# Side-chain replacements in a minibinder against thioredoxin

The target is thioredoxin from unclassified Bacillota.

Target sequence: MKNKVMILENESQFHQMMETQNTFIMYFTTPDCGVCKVLYPRLLELHKGFDYSLLKIDASTFTELSGQYLVFAVPTVLIIHDKKEVLRESRYIDFNKIDRLLNLLSD

Starting binder: GPSDKYYEMLPDKQLAGILRYQLKKFLKEQGKDFDKFMTEKEFEKFAKVAIKKIKKRNLAPLPAEEKRKRVQEILKEALNQ

Modelled complex:
Amino acid sequence: MKNKVMILENESQFHQMMETQNTFIMYFTTPDCGVCKVLYPRLLELHKGFDYSLLKIDASTFTELSGQYLVFAVPTVLIIHDKKEVLRESRYIDFNKIDRLLNLLSD
Amino acid sequence: GPSDKYYEMLPDKQLAGILRYQLKKFLKEQGKDFDKFMTEKEFEKFAKVAIKKIKKRNLAPLPAEEKRKRVQEILKEALNQ
Repeated sequence: MKNKVMILENESQFHQMMETQNTFIMYFTTPDCGVCKVLYPRLLELHKGFDYSLLKIDASTFTELSGQYLVFAVPTVLIIHDKKEVLRESRYIDFNKIDRLLNLLSD
Repeated sequence: GPSDKYYEMLPDKQLAGILRYQLKKFLKEQGKDFDKFMTEKEFEKFAKVAIKKIKKRNLAPLPAEEKRKRVQEILKEALNQ
């Protein structure tokens, strides 16, 4: 499942991702979030440089995931590594910080 | 300011959903069942209080561990009101 972009359709897909992927990226959005639409291409372009999956999540639909990860605002980028949240970027998403961490994890 | 252009707080309905999840988890850890612990009307009153505290304390940008501690404090405070 290298380099895949998935739009989450049900929670079983998330659980499968957690079971099968040691590292992946989560992008929490909502349909009405203009900033989310503007920043998404930036994240997609960055993601192309890595073999990690990118999971796009509608925070308004998947309330239990938003609750589990305490996502109060969108957009929010999370990086999961070893089943743990190792990076959270919200409000002022620092794409350089994301890139640096993904490079570090890919070593 | 310009920072406000780069994120949006979720609407109160979605924030309430997050709080319902967190409150259910908090009660389960104490051996309590959410559905027996409070009515929907009581939850709505609790959620109003908790949402105000979340917004006032600017929790959205906090790291996960710190945010969990602050949310737990808010749950306890809102339950006592």

All structures and binding outcomes here are computed predictions, not experimental measurements.

## Ser3Pro, Gln14Lys and Gln22Tyr

With Ser3Pro, Gln14Lys and Gln22Tyr together, the binder is predicted to fall far short of the starting design, which remains the current lead. Originally, Ser3 in the binder's first helix rests against target Tyr92, while Gln14 and Gln22 in its second meet target Ser60 and Gly67/Leu70, respectively. The variant cannot be placed reliably on the target, and no single replacement can be blamed.

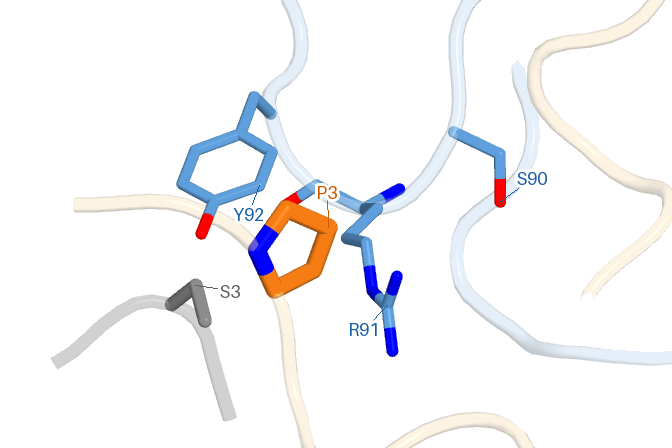
Ser3Pro, overlaid on the earlier pose near target Ser90, Arg91 and Tyr92, with the old side chain gray, the new one orange and target residues blue. In every panel, a dashed line is a polar contact in that particular model; only those that persist from model to model count as bonds in the text.

## Ser3Gly

Ser3Gly in the first helix leaves predicted binding essentially as it is, and is not kept. Glycine only grazes target Tyr92, suggesting that the serine's packing there contributes little.

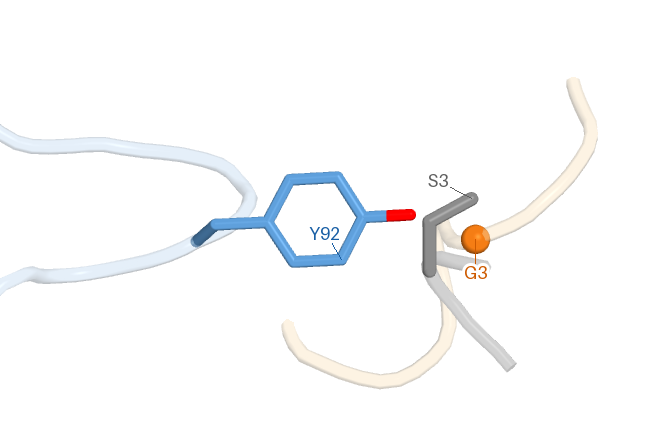
Ser3Gly beside target Tyr92.

## Gln22Ile

For the Gln22Ile variant, predicted binding strength grows, and it becomes the current lead. The glutamine hydrogen-bonds to the backbone of target Gly67 and packs against Leu70. Isoleucine gives up the bond but contacts both residues and Phe72, while binder Ile18 shifts from target Gly67 to Thr63. A branched hydrocarbon probably suits this nonpolar patch better than an amide.

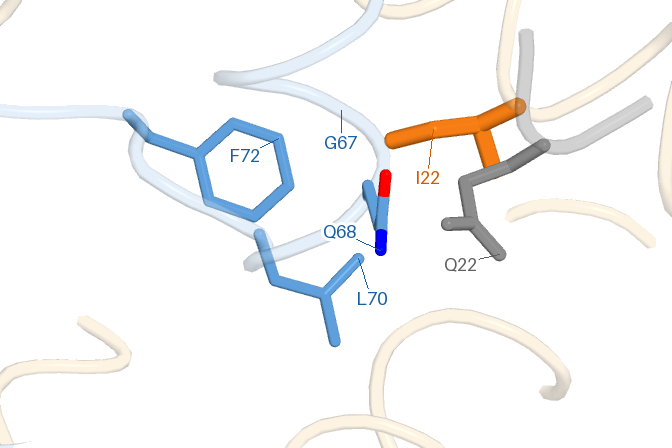
Gln22Ile with target Gly67, Gln68, Leu70 and Phe72.

## Val71Ala

Carrying Val71Ala, the binder is expected to perform far below the current lead, so valine stays. From the fourth helix, valine presses against target Phe72, whereas alanine merely brushes Leu70. The missing methyl groups likely leave a gap beside the aromatic ring.

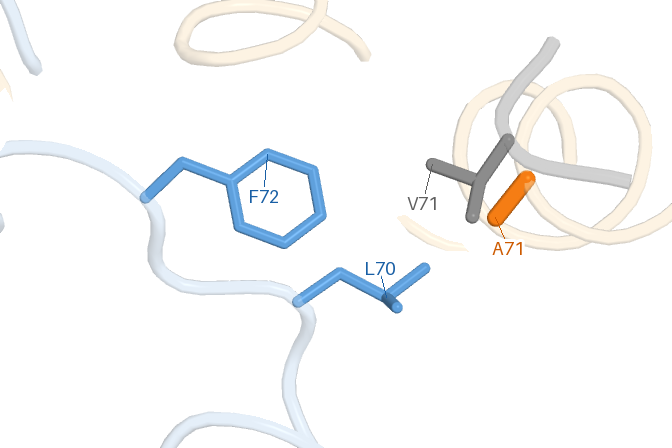
Val71Ala with target Leu70 and Phe72.

## Gln14Ser

Gln14Ser in the second helix greatly strengthens predicted binding, giving a new lead. Serine retains the packing against target Ser60 and adds a hydrogen bond to its backbone; binder Glu8 also gains one to the backbone of target Gly34. The shorter polar side chain may let the surfaces settle together more closely.

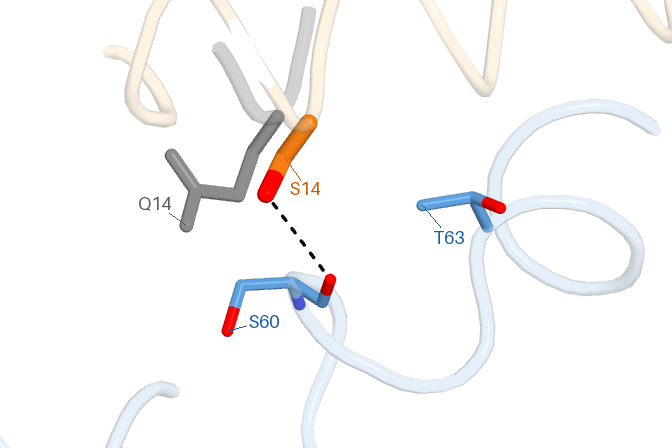
Gln14Ser with target Ser60 and Thr63.

## Tyr6His

For the Tyr6His variant, modelled binding strength holds, and the lead is unchanged. In the first helix, tyrosine lies against target Arg91 and Tyr92, while the smaller histidine only skims Val35, Pro75 and Arg91. Binder Glu8 also loses its bond to target Gly34, so neither that bond nor the tyrosine's packing appears essential.

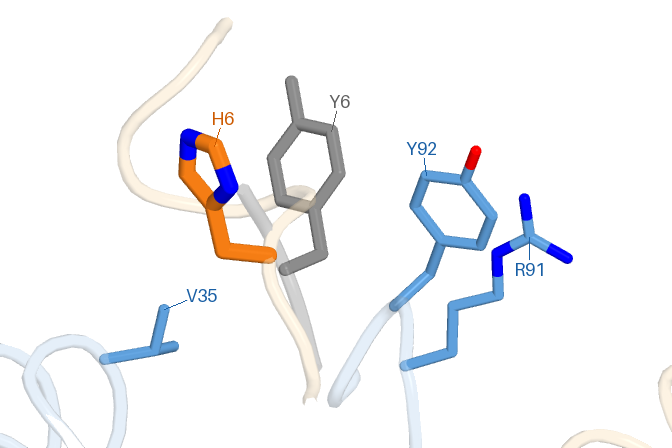
Tyr6His near target Val35, Arg91 and Tyr92.

## Ser14Lys, Leu15Glu and Leu62Met

Combining Ser14Lys, Leu15Glu and Leu62Met, the binder is predicted to do much worse than the current lead, and the variant is dropped. Beforehand, binder Ser14 bonds to target Ser60, Leu15 packs against target Phe72, and loop residue Leu62 hardly reaches target Arg88. Afterwards, no dependable binding arrangement emerges. A charge beside Phe72 or a long lysine at Ser60 could be responsible, but neither is tested alone.

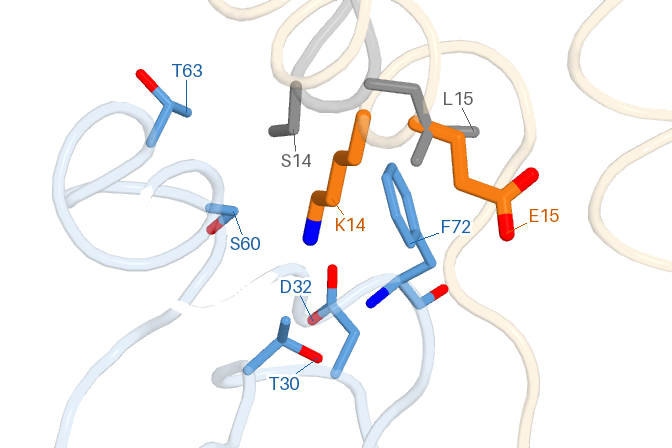
Ser14Lys and Leu15Glu near target Ser60, Thr63 and Phe72.

## Glu8Leu

Glu8Leu, in the loop after the first helix, leaves expected binding about the same and is not adopted. Leucine lacks the hydrogen bond to target Gly34 but preserves packing on Cys33 and the backbone-to-backbone bond with Val74. The main chain seems to matter more here than the charge.

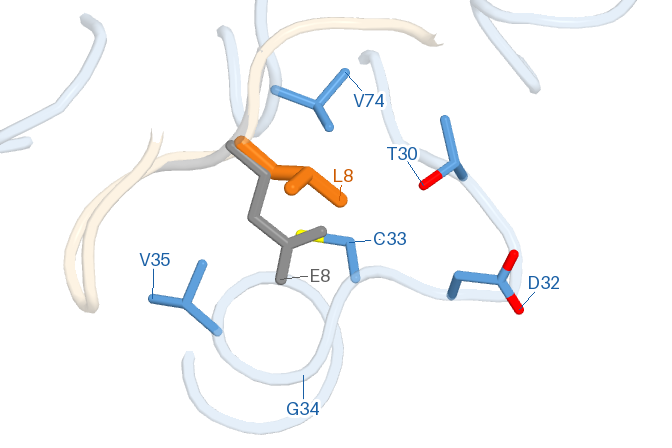
Glu8Leu with target Cys33, Gly34 and Val74.

## Lys67Glu

For the Lys67Glu variant, predicted binding strength shrinks, so lysine is retained. This fourth-helix lysine hydrogen-bonds to the backbone of target Leu70 and packs against Leu70 and Phe72, despite the nearby positive charge of Arg88. Glutamate removes that repulsion but keeps only the Leu70 packing. Lysine's reach and ability to donate a hydrogen bond apparently outweigh the unfavorable charge.

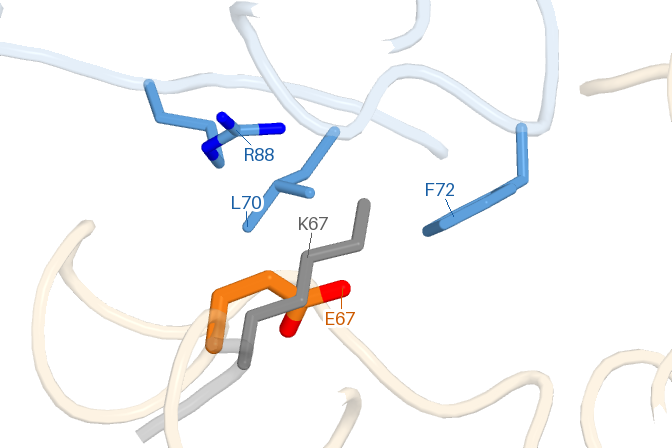
Lys67Glu with target Leu70, Phe72 and Arg88.

## Glu8Trp, Leu10Met and Leu59Val

With the loop replacements Glu8Trp, Leu10Met and Leu59Val, the binder is predicted to underperform the current lead, and none is kept. Tryptophan trades target Cys33 and Gly34 for packing on Val35, Val74 and Arg91. Methionine exchanges target Ser60 for Thr30, and valine largely loses leucine's contact with target Phe72.

The loop's backbone bonds survive, but binder Tyr6 leaves target Arg91 and binder Ser14 loses its bond to target Ser60. Thinner coverage of Phe72 may contribute, although the effects cannot be separated.

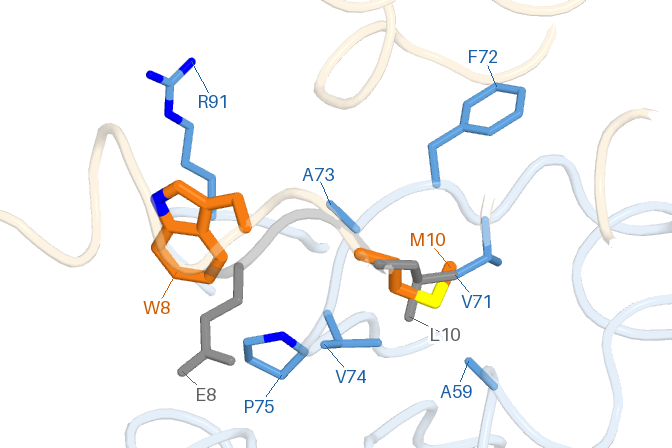
Leu10Met and Glu8Trp near target Ala59, Phe72, Val74 and Arg91.

## Ala64Gly

Ala64Gly in the fourth helix makes no real difference to computed binding, and the lead stands. Alanine scarcely meets target Glu85, and glycine is similarly marginal to Leu70, Glu85 and Arg88, so there is probably little packing to lose. The bond from binder Glu8 to target Gly34 again disappears without evident cost.

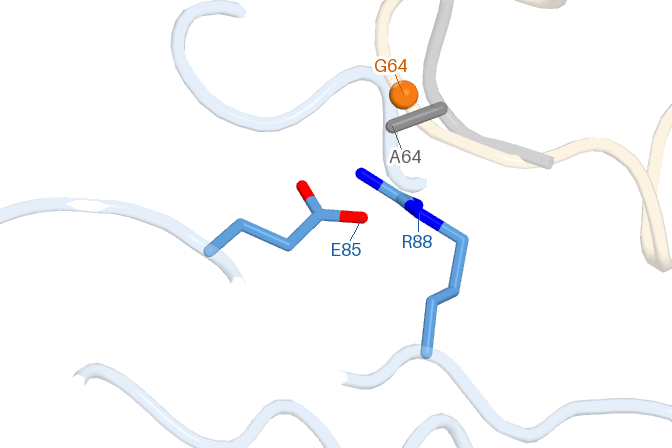
Ala64Gly near target Glu85 and Arg88.

## Leu10Phe, Ile54Val and Ala60Gln

For the variant with Leu10Phe, Ile54Val and Ala60Gln, predicted binding strength drops sharply, and all are discarded. In the lead, binder Leu10 nestles among target Ala59, Ser60, Phe72 and Val74; third-helix Ile54 also meets target Phe72, while binder Ala60, in a loop, grazes target Ser90. The variant has no trustworthy placement. Crowding at position 10 or lost packing at 54 is plausible, but neither is isolated.

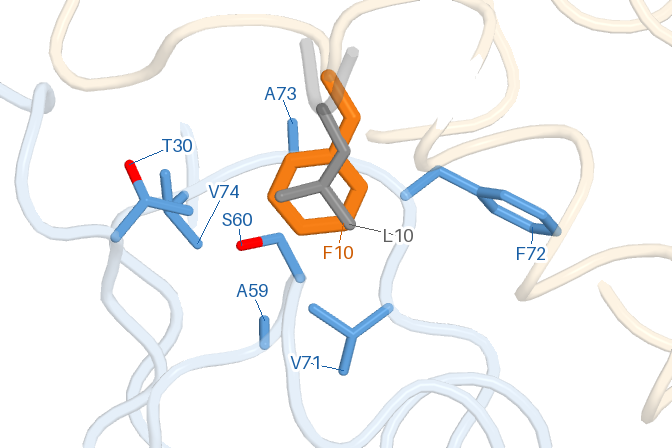
Leu10Phe among target Ala59, Ser60, Phe72 and Val74.

## Gly17Ala, Lys56Glu and Ala64Leu

Given Gly17Ala, Lys56Glu and Ala64Leu, the binder is predicted to outperform the current lead, and all are carried forward. In the second helix, alanine packs against target Thr63, which glycine hardly reaches. Leucine turns a glancing contact with target Glu85 into packing on Tyr69, Leu70 and Glu85, with a backbone hydrogen bond to Glu85.

Third-helix position 56 makes no lasting target contact in either form, and binder Tyr6 loses its packing on target Arg91. Added nonpolar contact is a reasonable explanation, but the credit belongs to the combination.

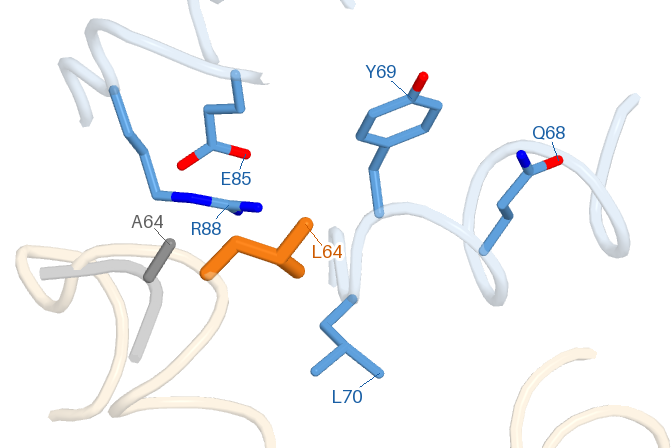
Ala64Leu with target Tyr69, Leu70 and Glu85.

## Lys5Arg

Lys5Arg in the first helix leaves predicted binding much as it is, and is not retained. Both side chains are long and positive, and both only brush target Val35, consistent with a peripheral position.

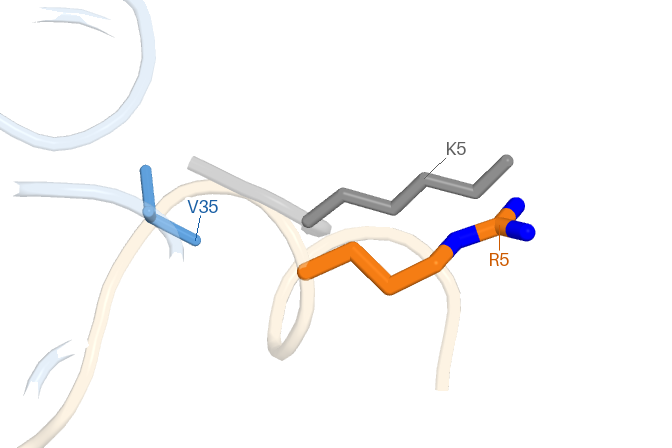
Lys5Arg near target Val35.

## Met9Gly

For the Met9Gly variant, expected binding strength declines, so methionine stays. This loop residue packs against target Phe72, whereas glycine makes only faint contact with Phe72 and Ala73. Removing the side chain probably exposes part of the ring and may also loosen the loop.

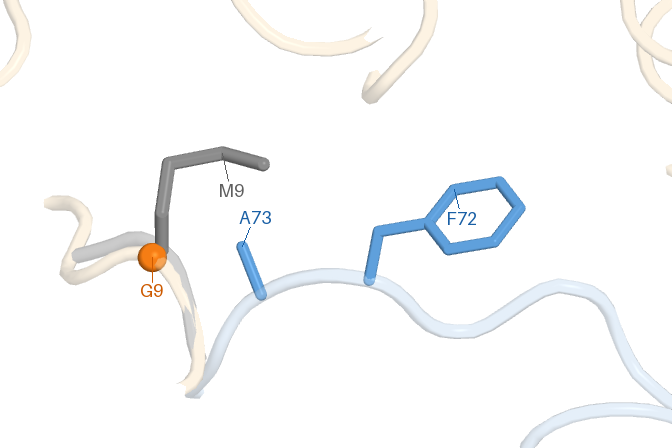
Met9Gly with target Phe72 and Ala73.

## Leu10Lys

With Leu10Lys, the binder is predicted to fall far behind the current lead, and leucine is kept. Leucine packs against target Ala59, Phe72 and Val74 and shares a backbone hydrogen bond with Phe72; lysine holds no stable contact. Binder Met9 gains target Val74, but binder Tyr7 loses target Ala73 and Arg91, and binder Glu8 loses target Cys33. The cost of burying a charge in this nonpolar site likely displaces the loop.

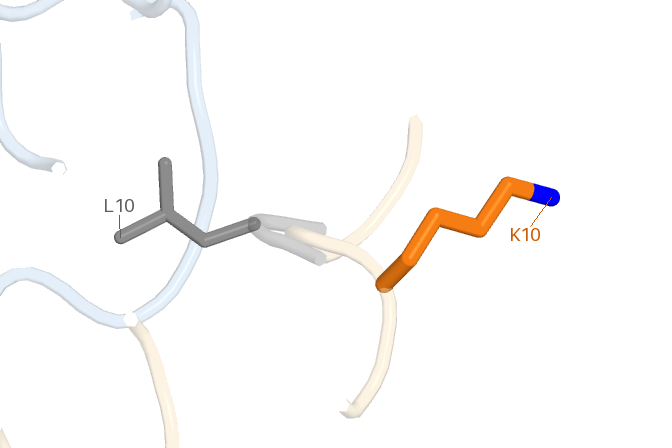
Leu10Lys, with the earlier binder overlaid on the new pose and no target residue near enough to draw.

## The final design

The best design carries Gln14Ser, Gly17Ala, Gln22Ile, Lys56Glu and Ala64Leu. It is predicted to bind far better than the starting design, with a confidently modelled interface.

Final binder: GPSDKYYEMLPDKSLAAILRYILKKFLKEQGKDFDKFMTEKEFEKFAKVAIKKIKERNLAPLPLEEKRKRVQEILKEALNQ

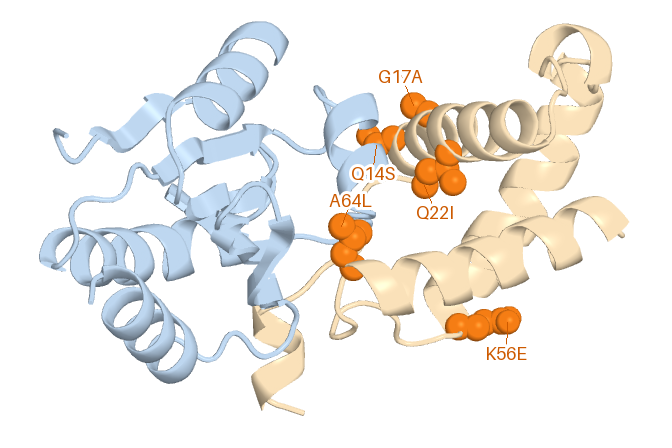
The final complex, with the target pale blue, the binder pale orange and side chains that differ from the start as orange spheres.

## What this target wants from a binder

The predictions favor a nonpolar enclosure around target Phe72, formed by binder Met9, Leu10, Leu15, Ile18, Ile22, Ile54 and Val71. Single replacements support substantial hydrophobic side chains at 9, 10, 22 and 71. The binder's loop also pairs its backbone with the target's, joining positions 8 and 10 to Val74 and Phe72, respectively.

Around this core, the predictions favor lysine at binder position 67, bonding to the backbone of target Leu70, and a small polar serine at 14, although its hydrogen bond to target Ser60 does not persist in the final model. Ala17 against target Thr63 and Leu64 against target Tyr69, Leu70 and Glu85 are supported only jointly, alongside Glu56. Binder positions 3, 5, 6 and 8 tolerate the single replacements tried.

The changes to avoid, on these predictions, are a charge at binder position 10, glutamate at 67, and trimming the side chains at 9 or 71 that cover target Phe72. Lysine at 14 is also suspect, though it appears only in combination.